# Side-chain chemistry at a minibinder–ferredoxin interface

A surface that mixes carboxylates with methionines poses a chemical problem: a binder has to cover the nonpolar side chains without stranding the nearby charges away from water. The target, a (2Fe-2S) ferredoxin from Pseudomonadota, presents such a site on an acidic helix and its neighboring loops. All structures and outcomes here are computed predictions, and none comes from an experiment.

Target sequence: MGNLHVTMTDIDGVKHEFPDVEEGVSLMELGRSRGVAGIMGDCGGGCACATCHVYVAADWWNEVGEPDDVEFAMLDMVADVMKDTSRLGCQIKMNGNLDGLEVTVAPASGY

Starting minibinder, 71 residues: NNFERRISAKTIERLIEIFESANFSKAMLRVFERAIYDLYRRVYLNVKDGKERRRLYRLLDRLLDIVLRKQ

A model of the two together, with the target as the first chain:
């Protein structure tokens, strides 16, 4: 059974606390399976869409780390909503170092 | 600057591969089309080397063609 904690604030501002996340589950999988508004996961985890875009809380950035060049390029395709803390949730897999992680679902691009 | 480091010919080539095989909604394809037009503008403004600029334009042409074909 999972024992990792993650907090996700959805696009409606609703804070979801998940105390039971299994190691290896991505934030996209979590948001999709738990019905977090704004996470749709259309890309199937291939880093090919922005429907799992989240803002990582600043205190967690060093643990989560920077996106690679391809993820950055995908985020840059939604530059109007991209921030310095942007990541694609499909690229963040929960592990013990991320226990307590806080993220906010990013709004859809207005392009 | 971060544009040149993050958006390189190698990165666009990788995006081309991804976009060739990926399925996107029509709404997302329209987002990508607009973003690609903005990338042309950013290349014009930020890439001073003419050879690299032309290389990037050719790659953006290919990326845009994929996005337009899938709409």
């Amino acid at each position: 059974m999972g024992n990792l904690h993650v907090t996700m604030t959805d696009i409606d501002g609703v804070k979801h606390e998940f105390p039971d996340v299994e190691e290896g589950v991505s934030l996209m999988e979590l948001g999709r399976s738990r019905g977090v508004a704004g996470i749709m996961g259309d890309c199937g985890g291939g880093c090919a869409c922005a429907t799992c875009h989240v803002y990582v809380a600043a205190d967690w950035w060093n643990e989560v780390g920077e996106p690679d060049d391809v993820e950055f390029a995908m985020l840059d395709m939604v530059a109007d909503v991209m921030k310095d803390t942007s990541r694609l949730g499909c690229q963040i897999k929960m592990n013990g170092n991320l226990d307590g992680l806080e993220v906010t679902v990013a709004p859809a691009s207005g392009y | 600057n971060n544009f040149e480091r993050r958006i390189s010919a190698k990165t666009i080539e990788r995006l081309i591969e991804i976009f060739e095989s990926a399925n996107f909604s029509k709404a997302m394809l329209r987002v990508f089309e607009r973003a690609i037009y903005d990338l042309y503008r950013r290349v014009y403004l930020n890439v001073k080397d003419g050879k690299e600029r032309r290389r990037l334009y050719r790659l953006l042409d290919r990326l845009l063609d994929i996005v337009l074909r899938k709409q």

Each candidate is made from the working design, the best so far, and ranked against it. Swaps are always in the binder and carry forward only where stated.

## The acidic edge and flanking loops

Arg6Glu ranks about level with the starting design. In helix 1, Arg6 forms a salt bridge with target Asp69, hydrogen-bonds to the Pro67 backbone and rests against Phe72. Glutamate keeps none of this, and binder Ile7 leaves target Ala73, but binder Arg5 takes over the salt bridge and may compensate.

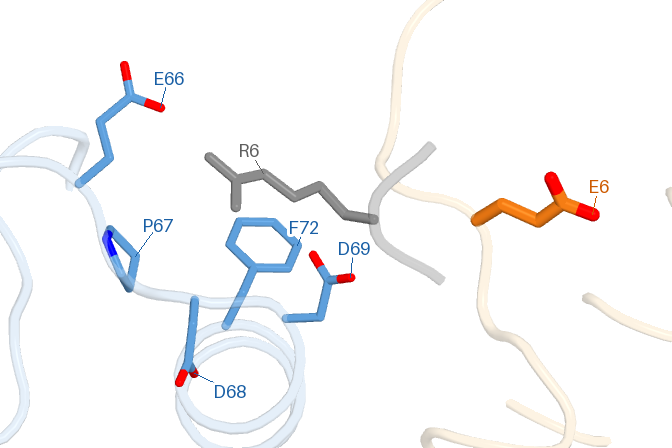
Arg6Glu, with the old side chain gray, the new one orange and target residues, including Pro67, Asp69 and Phe72, blue. Each close-up shows one of several predicted models, with close polar atoms joined by dashes; the text counts only contacts that most of the models share.

Phe24Tyr leaves the rank essentially unchanged. This loop phenylalanine lies against target Ala48 and Cys49, whereas tyrosine only grazes Asp42, Ala48 and Met74. Binder Ile7 and Ile18 also lose packing, perhaps offset by binder Phe32 reaching target Ala50.

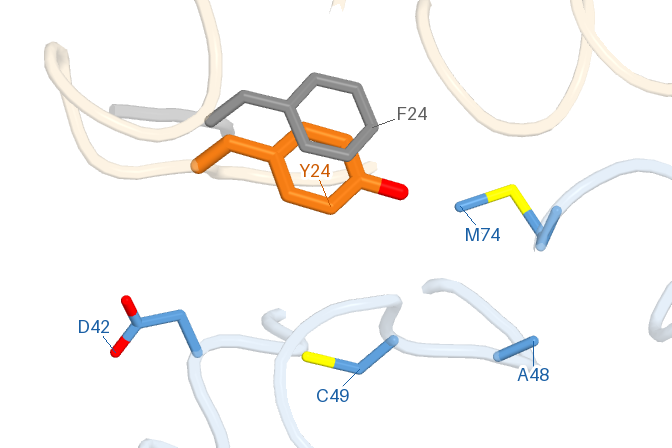
Phe24Tyr beside target Asp42, Ala48, Cys49 and Met74.

The Arg34Trp candidate ranks about the same as the working design. Arg34, in helix 3, leans on target Tyr111, while tryptophan finds no lasting partner, suggesting that this contact is dispensable.

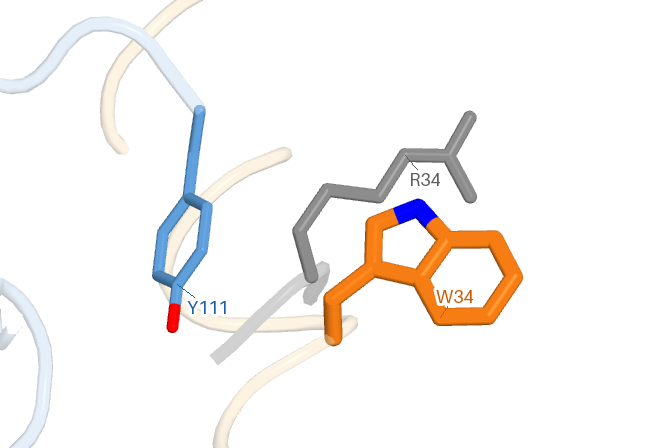
Arg34Trp with target Tyr111.

Arg34Pro ranks higher and becomes the working design. Proline also gives up target Tyr111, but binder Arg6 gains a hydrogen bond to the target's Asp68 backbone, and binder Thr11 meets target Val70. Local contacts do not explain the gain; proline can bend a helix and may adjust how the binder sits.

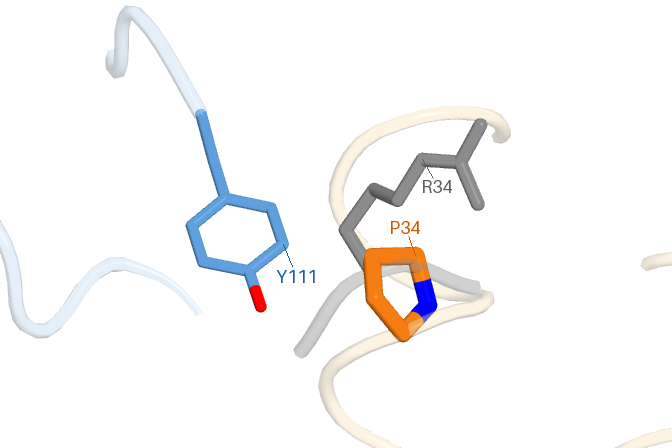
Arg34Pro with target Tyr111.

With Asn23Gly, the candidate ranks lower. Either loop residue only skims the target around Asp42, yet binder Arg6 loses its hydrogen bonds to the target backbone and Thr11 leaves target Val70. Glycine's flexibility may unsettle the binder beyond the loop itself.

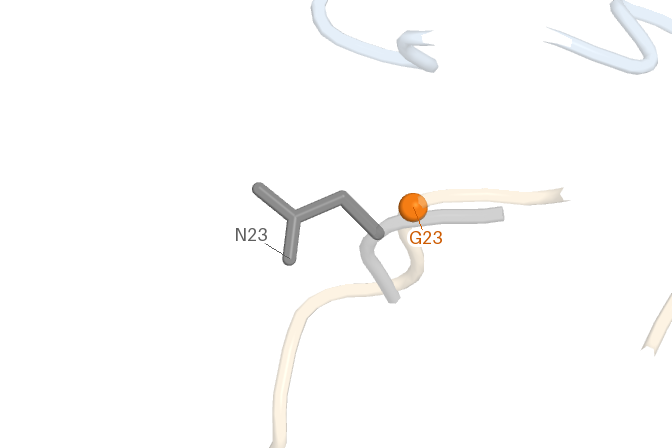
Asn23Gly, with no target residue near enough to draw.

## Along the target's helix

Phe24Met + Phe32Lys + Leu39Ile ranks far lower. In the working design, Phe24 contacts target Ala48, while in helix 3 Phe32 presses on target Met77 and Leu39 brushes it. The candidate has no reliably predicted binding mode, and the drop cannot be assigned to one swap.

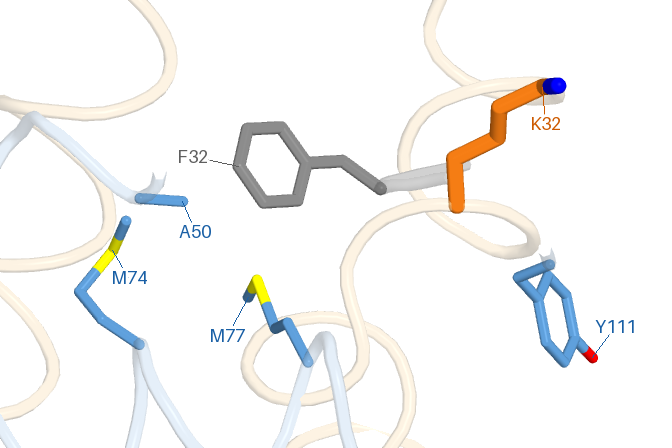
Phe32Lys laid onto the earlier design's pose, with target Ala50, Met74, Met77 and Tyr111.

Phe32Gln alone ranks far lower. A polar amide replaces the ring that covers target Met77, and the binder can no longer be placed with confidence. The methionine probably needs a nonpolar partner here.

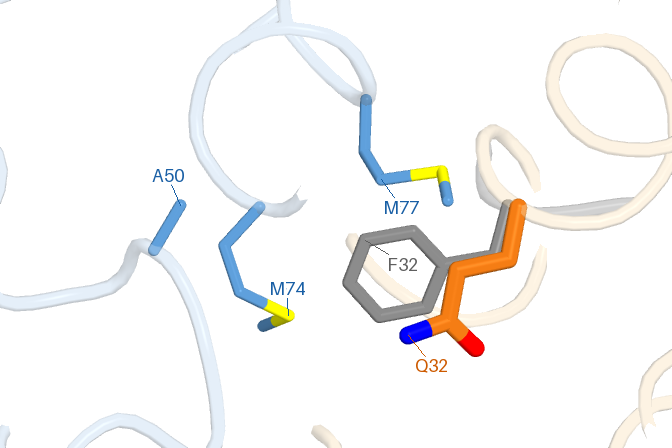
Phe32Gln near target Ala50, Met74 and Met77.

Phe19His, in helix 2, sends the rank far lower. Phe19 spans target Met74 and Met77, whereas histidine leaves the complex's geometry uncertain. Its smaller, more polar ring is likely a poor match for these greasy side chains.

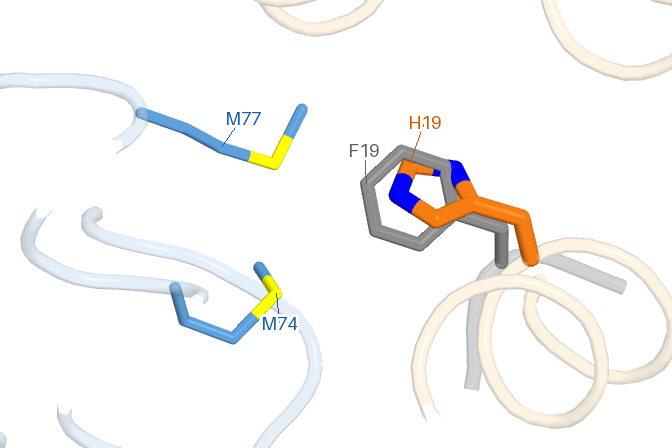
Phe19His facing target Met74 and Met77.

Thr11Val ranks higher and joins Arg34Pro in the working design. Threonine in helix 2 touches target Val70; valine keeps that contact and also fits against Asp69. Exchanging a hydroxyl for a methyl preserves the branched shape and plausibly makes the side chain easier to bury.

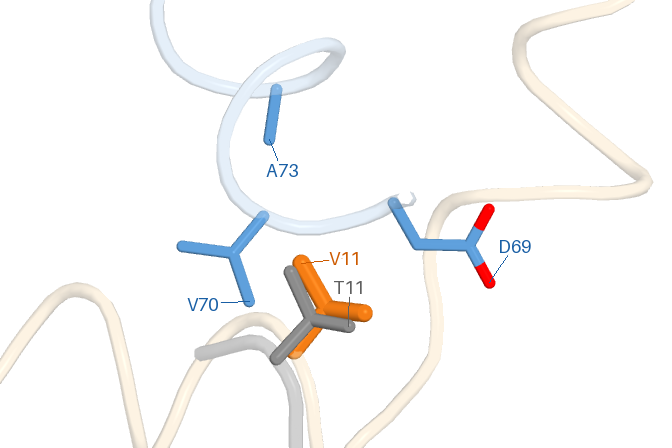
Thr11Val beside target Asp69, Val70 and Ala73.

The Ala35Met candidate ranks far lower. Alanine's methyl group in helix 3 sits directly against target Met77, and no dependable arrangement emerges with methionine. Because both residues are nonpolar, crowding is the likely cause.

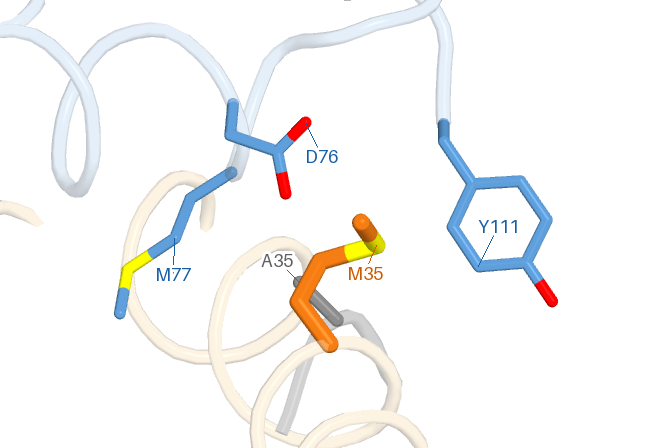
Ala35Met near target Asp76, Met77 and Tyr111.

Glu4Met + Arg6His + Val11Thr ranks lower. Position 4 has no steady target partner before or after. Histidine reduces Arg6's hydrogen bonds, salt bridge and packing to a glancing contact with target Asp69, Thr11 retains only target Val70, and binder Ile7 leaves target Ala73. Undoing the favorable Thr11Val probably contributes, although the effects are not separated.

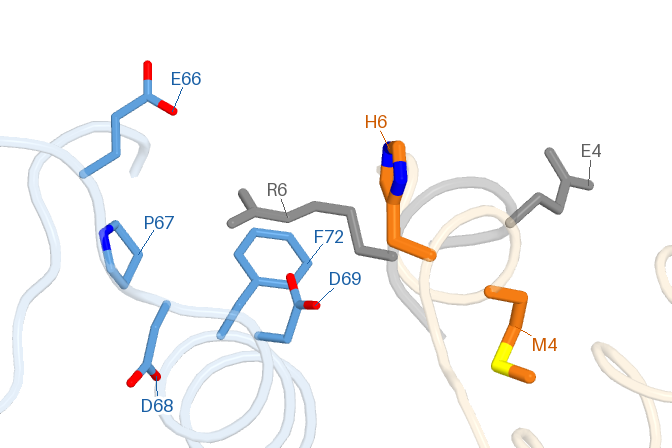
Arg6His and Glu4Met with target Pro67, Asp68, Asp69 and Phe72.

Leu15Phe ranks far lower. From helix 2, leucine contacts target Ala73 and Met74, and phenylalanine extends this to Val70 and Met77. However, binder Arg6 loses its bonds to target Pro67 and Asp69, with Arg5 taking up the salt bridge, and Ile7 slips off target Ala73. The bulkier ring may gain local contact at the expense of the overall fit.

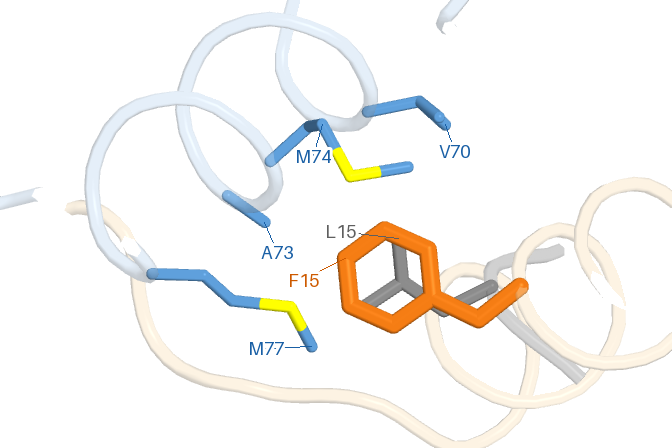
Leu15Phe among target Val70, Ala73, Met74 and Met77.

Together, Asn2Val + Ala22Ser + Phe32Lys rank far lower, and no trustworthy complex is predicted. Beforehand, Asn2 grazes target Phe72, the loop residue Ala22 has no stable partner, and Phe32 covers target Met74 and Met77. A charge against the methionines is the likeliest cause, consistent with Phe32Gln, but lysine is never tested alone.

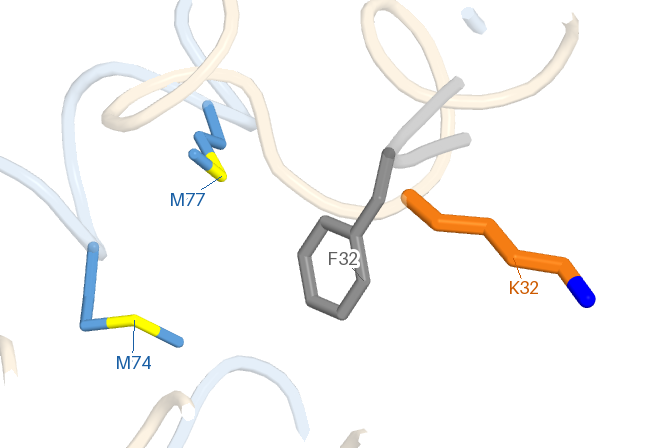
Phe32Lys superimposed on the earlier design's pose, with target Met74 and Met77.

Phe19Tyr lowers the rank. The ring still lies on target Met74 and Met77, and binder Ile36 gains contact with the latter, so lost packing is not the explanation. As with histidine, the cost may lie in bringing a polar group into nonpolar surroundings.

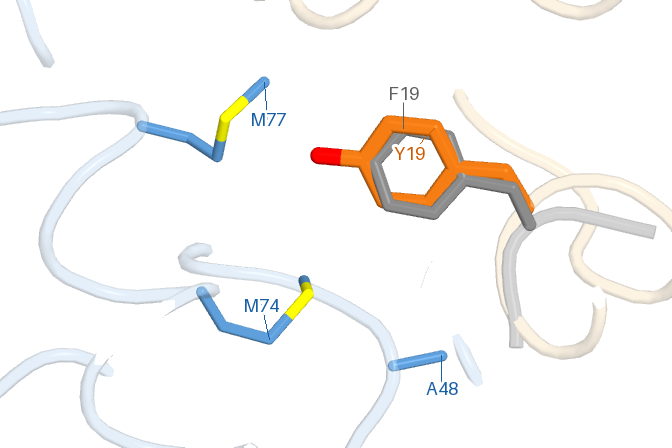
Phe19Tyr beside target Ala48, Met74 and Met77.

## The rim and helix 4

Leu39Gln ranks lower. Leucine lightly touches target Asp76 and Met77, while glutamine brushes only Asp76. Farther away, binder Arg6 loses its bonds to target Pro67 and Asp69, and Ile7 leaves target Ala73, suggesting that leucine helps seat the binder.

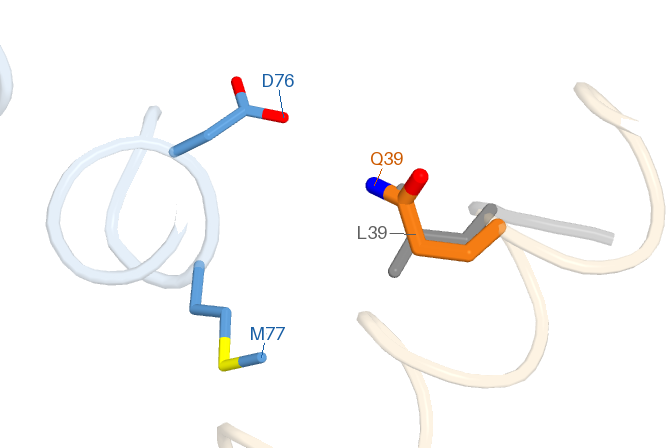
Leu39Gln near target Asp76 and Met77.

With Val31Asp in helix 3, the candidate ranks lower. Valine nestles against target Ser109 and Tyr111; aspartate hydrogen-bonds to Ser109 and the Gly110 backbone but abandons Tyr111. The new bonds may not repay the lost packing and the cost of partly burying a charge.

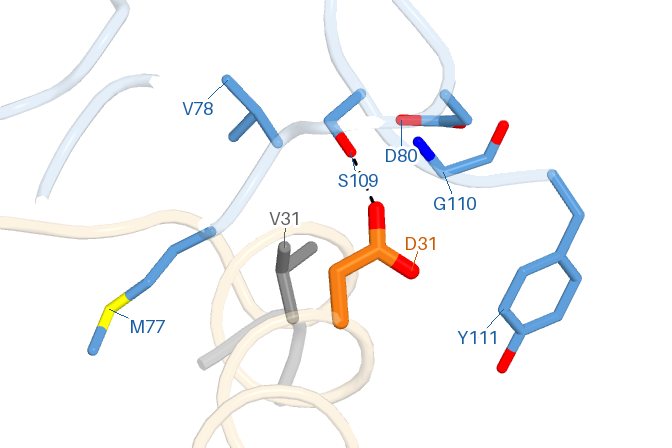
Val31Asp with target residues including Ser109, Gly110 and Tyr111.

Phe24Ser ranks far lower. The ring rests on target Cys49, whereas serine scarcely reaches Ala48 or Cys49. Binder Phe32 picks up that cysteine, but Arg6 loses its bond to target Pro67 and Ile7 its contact with target Ala73. Since tyrosine is tolerated earlier, lost bulk seems more important than the added hydroxyl.

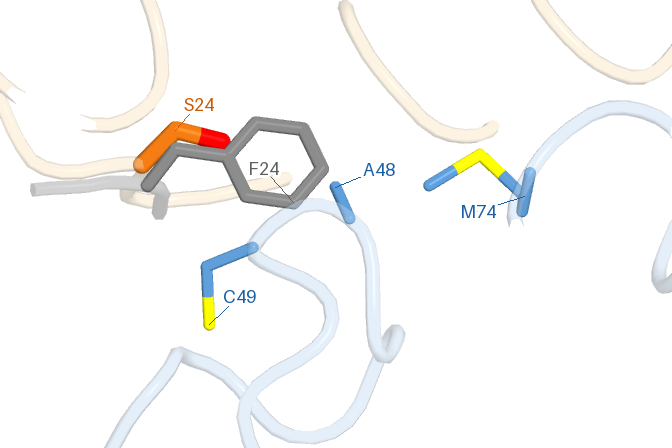
Phe24Ser beside target Ala48, Cys49 and Met74.

Glu4Asn + Leu56Arg + Tyr57Leu ranks higher, and all three swaps enter the working design. Position 4 in helix 1 and positions 56 and 57 in helix 4 make no persistent target contact before or after, though binder Ile7 now reaches target Asp76. A more positive net charge may suit the acidic site, but no single swap can be credited.

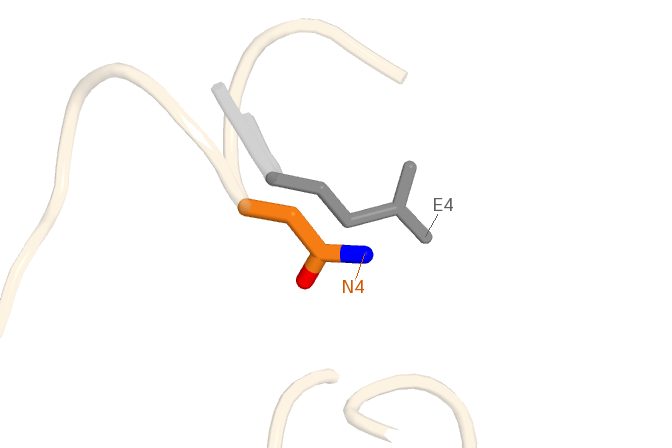
Glu4Asn, with no target residue within drawing range.

## The assembled interface

The best design overall carries Glu4Asn + Thr11Val + Arg34Pro + Leu56Arg + Tyr57Leu and ranks far higher than the start. Its interface is confidently predicted, with binder Pro34 now against target Tyr111.

Final sequence: NNFNRRISAKVIERLIEIFESANFSKAMLRVFEPAIYDLYRRVYLNVKDGKERRRRLRLLDRLLDIVLRKQ

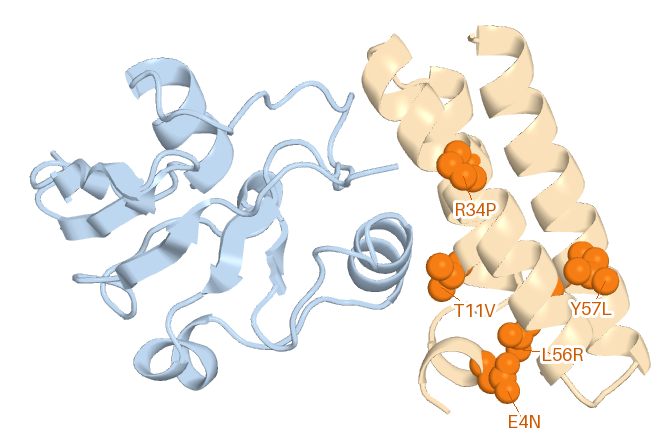
The final complex, with the target pale blue, the binder pale orange and side chains that differ from the start as orange spheres.

The predictions favor a closely fitted nonpolar cover over target Ala73, Met74 and Met77, built from binder Leu15, Phe19, Phe32 and Ala35. They disfavor polar groups at positions 19 and 32, and extra bulk at 15 and 35. Around this center, they prefer Val11 against target Val70, an aromatic ring at 24 near target Cys49, Val31 against target Tyr111, and leucine over glutamine at 39. Glycine at binder position 23, serine at 24 and aspartate at 31 are best avoided.

At the edges, binder Arg6 and Arg42 pair with target Asp69 and Asp76, although Arg6 is replaceable in the starting design and Arg42 is untested. Overall, predicted binding favors side chains of the appropriate size and polarity over those that merely add contacts.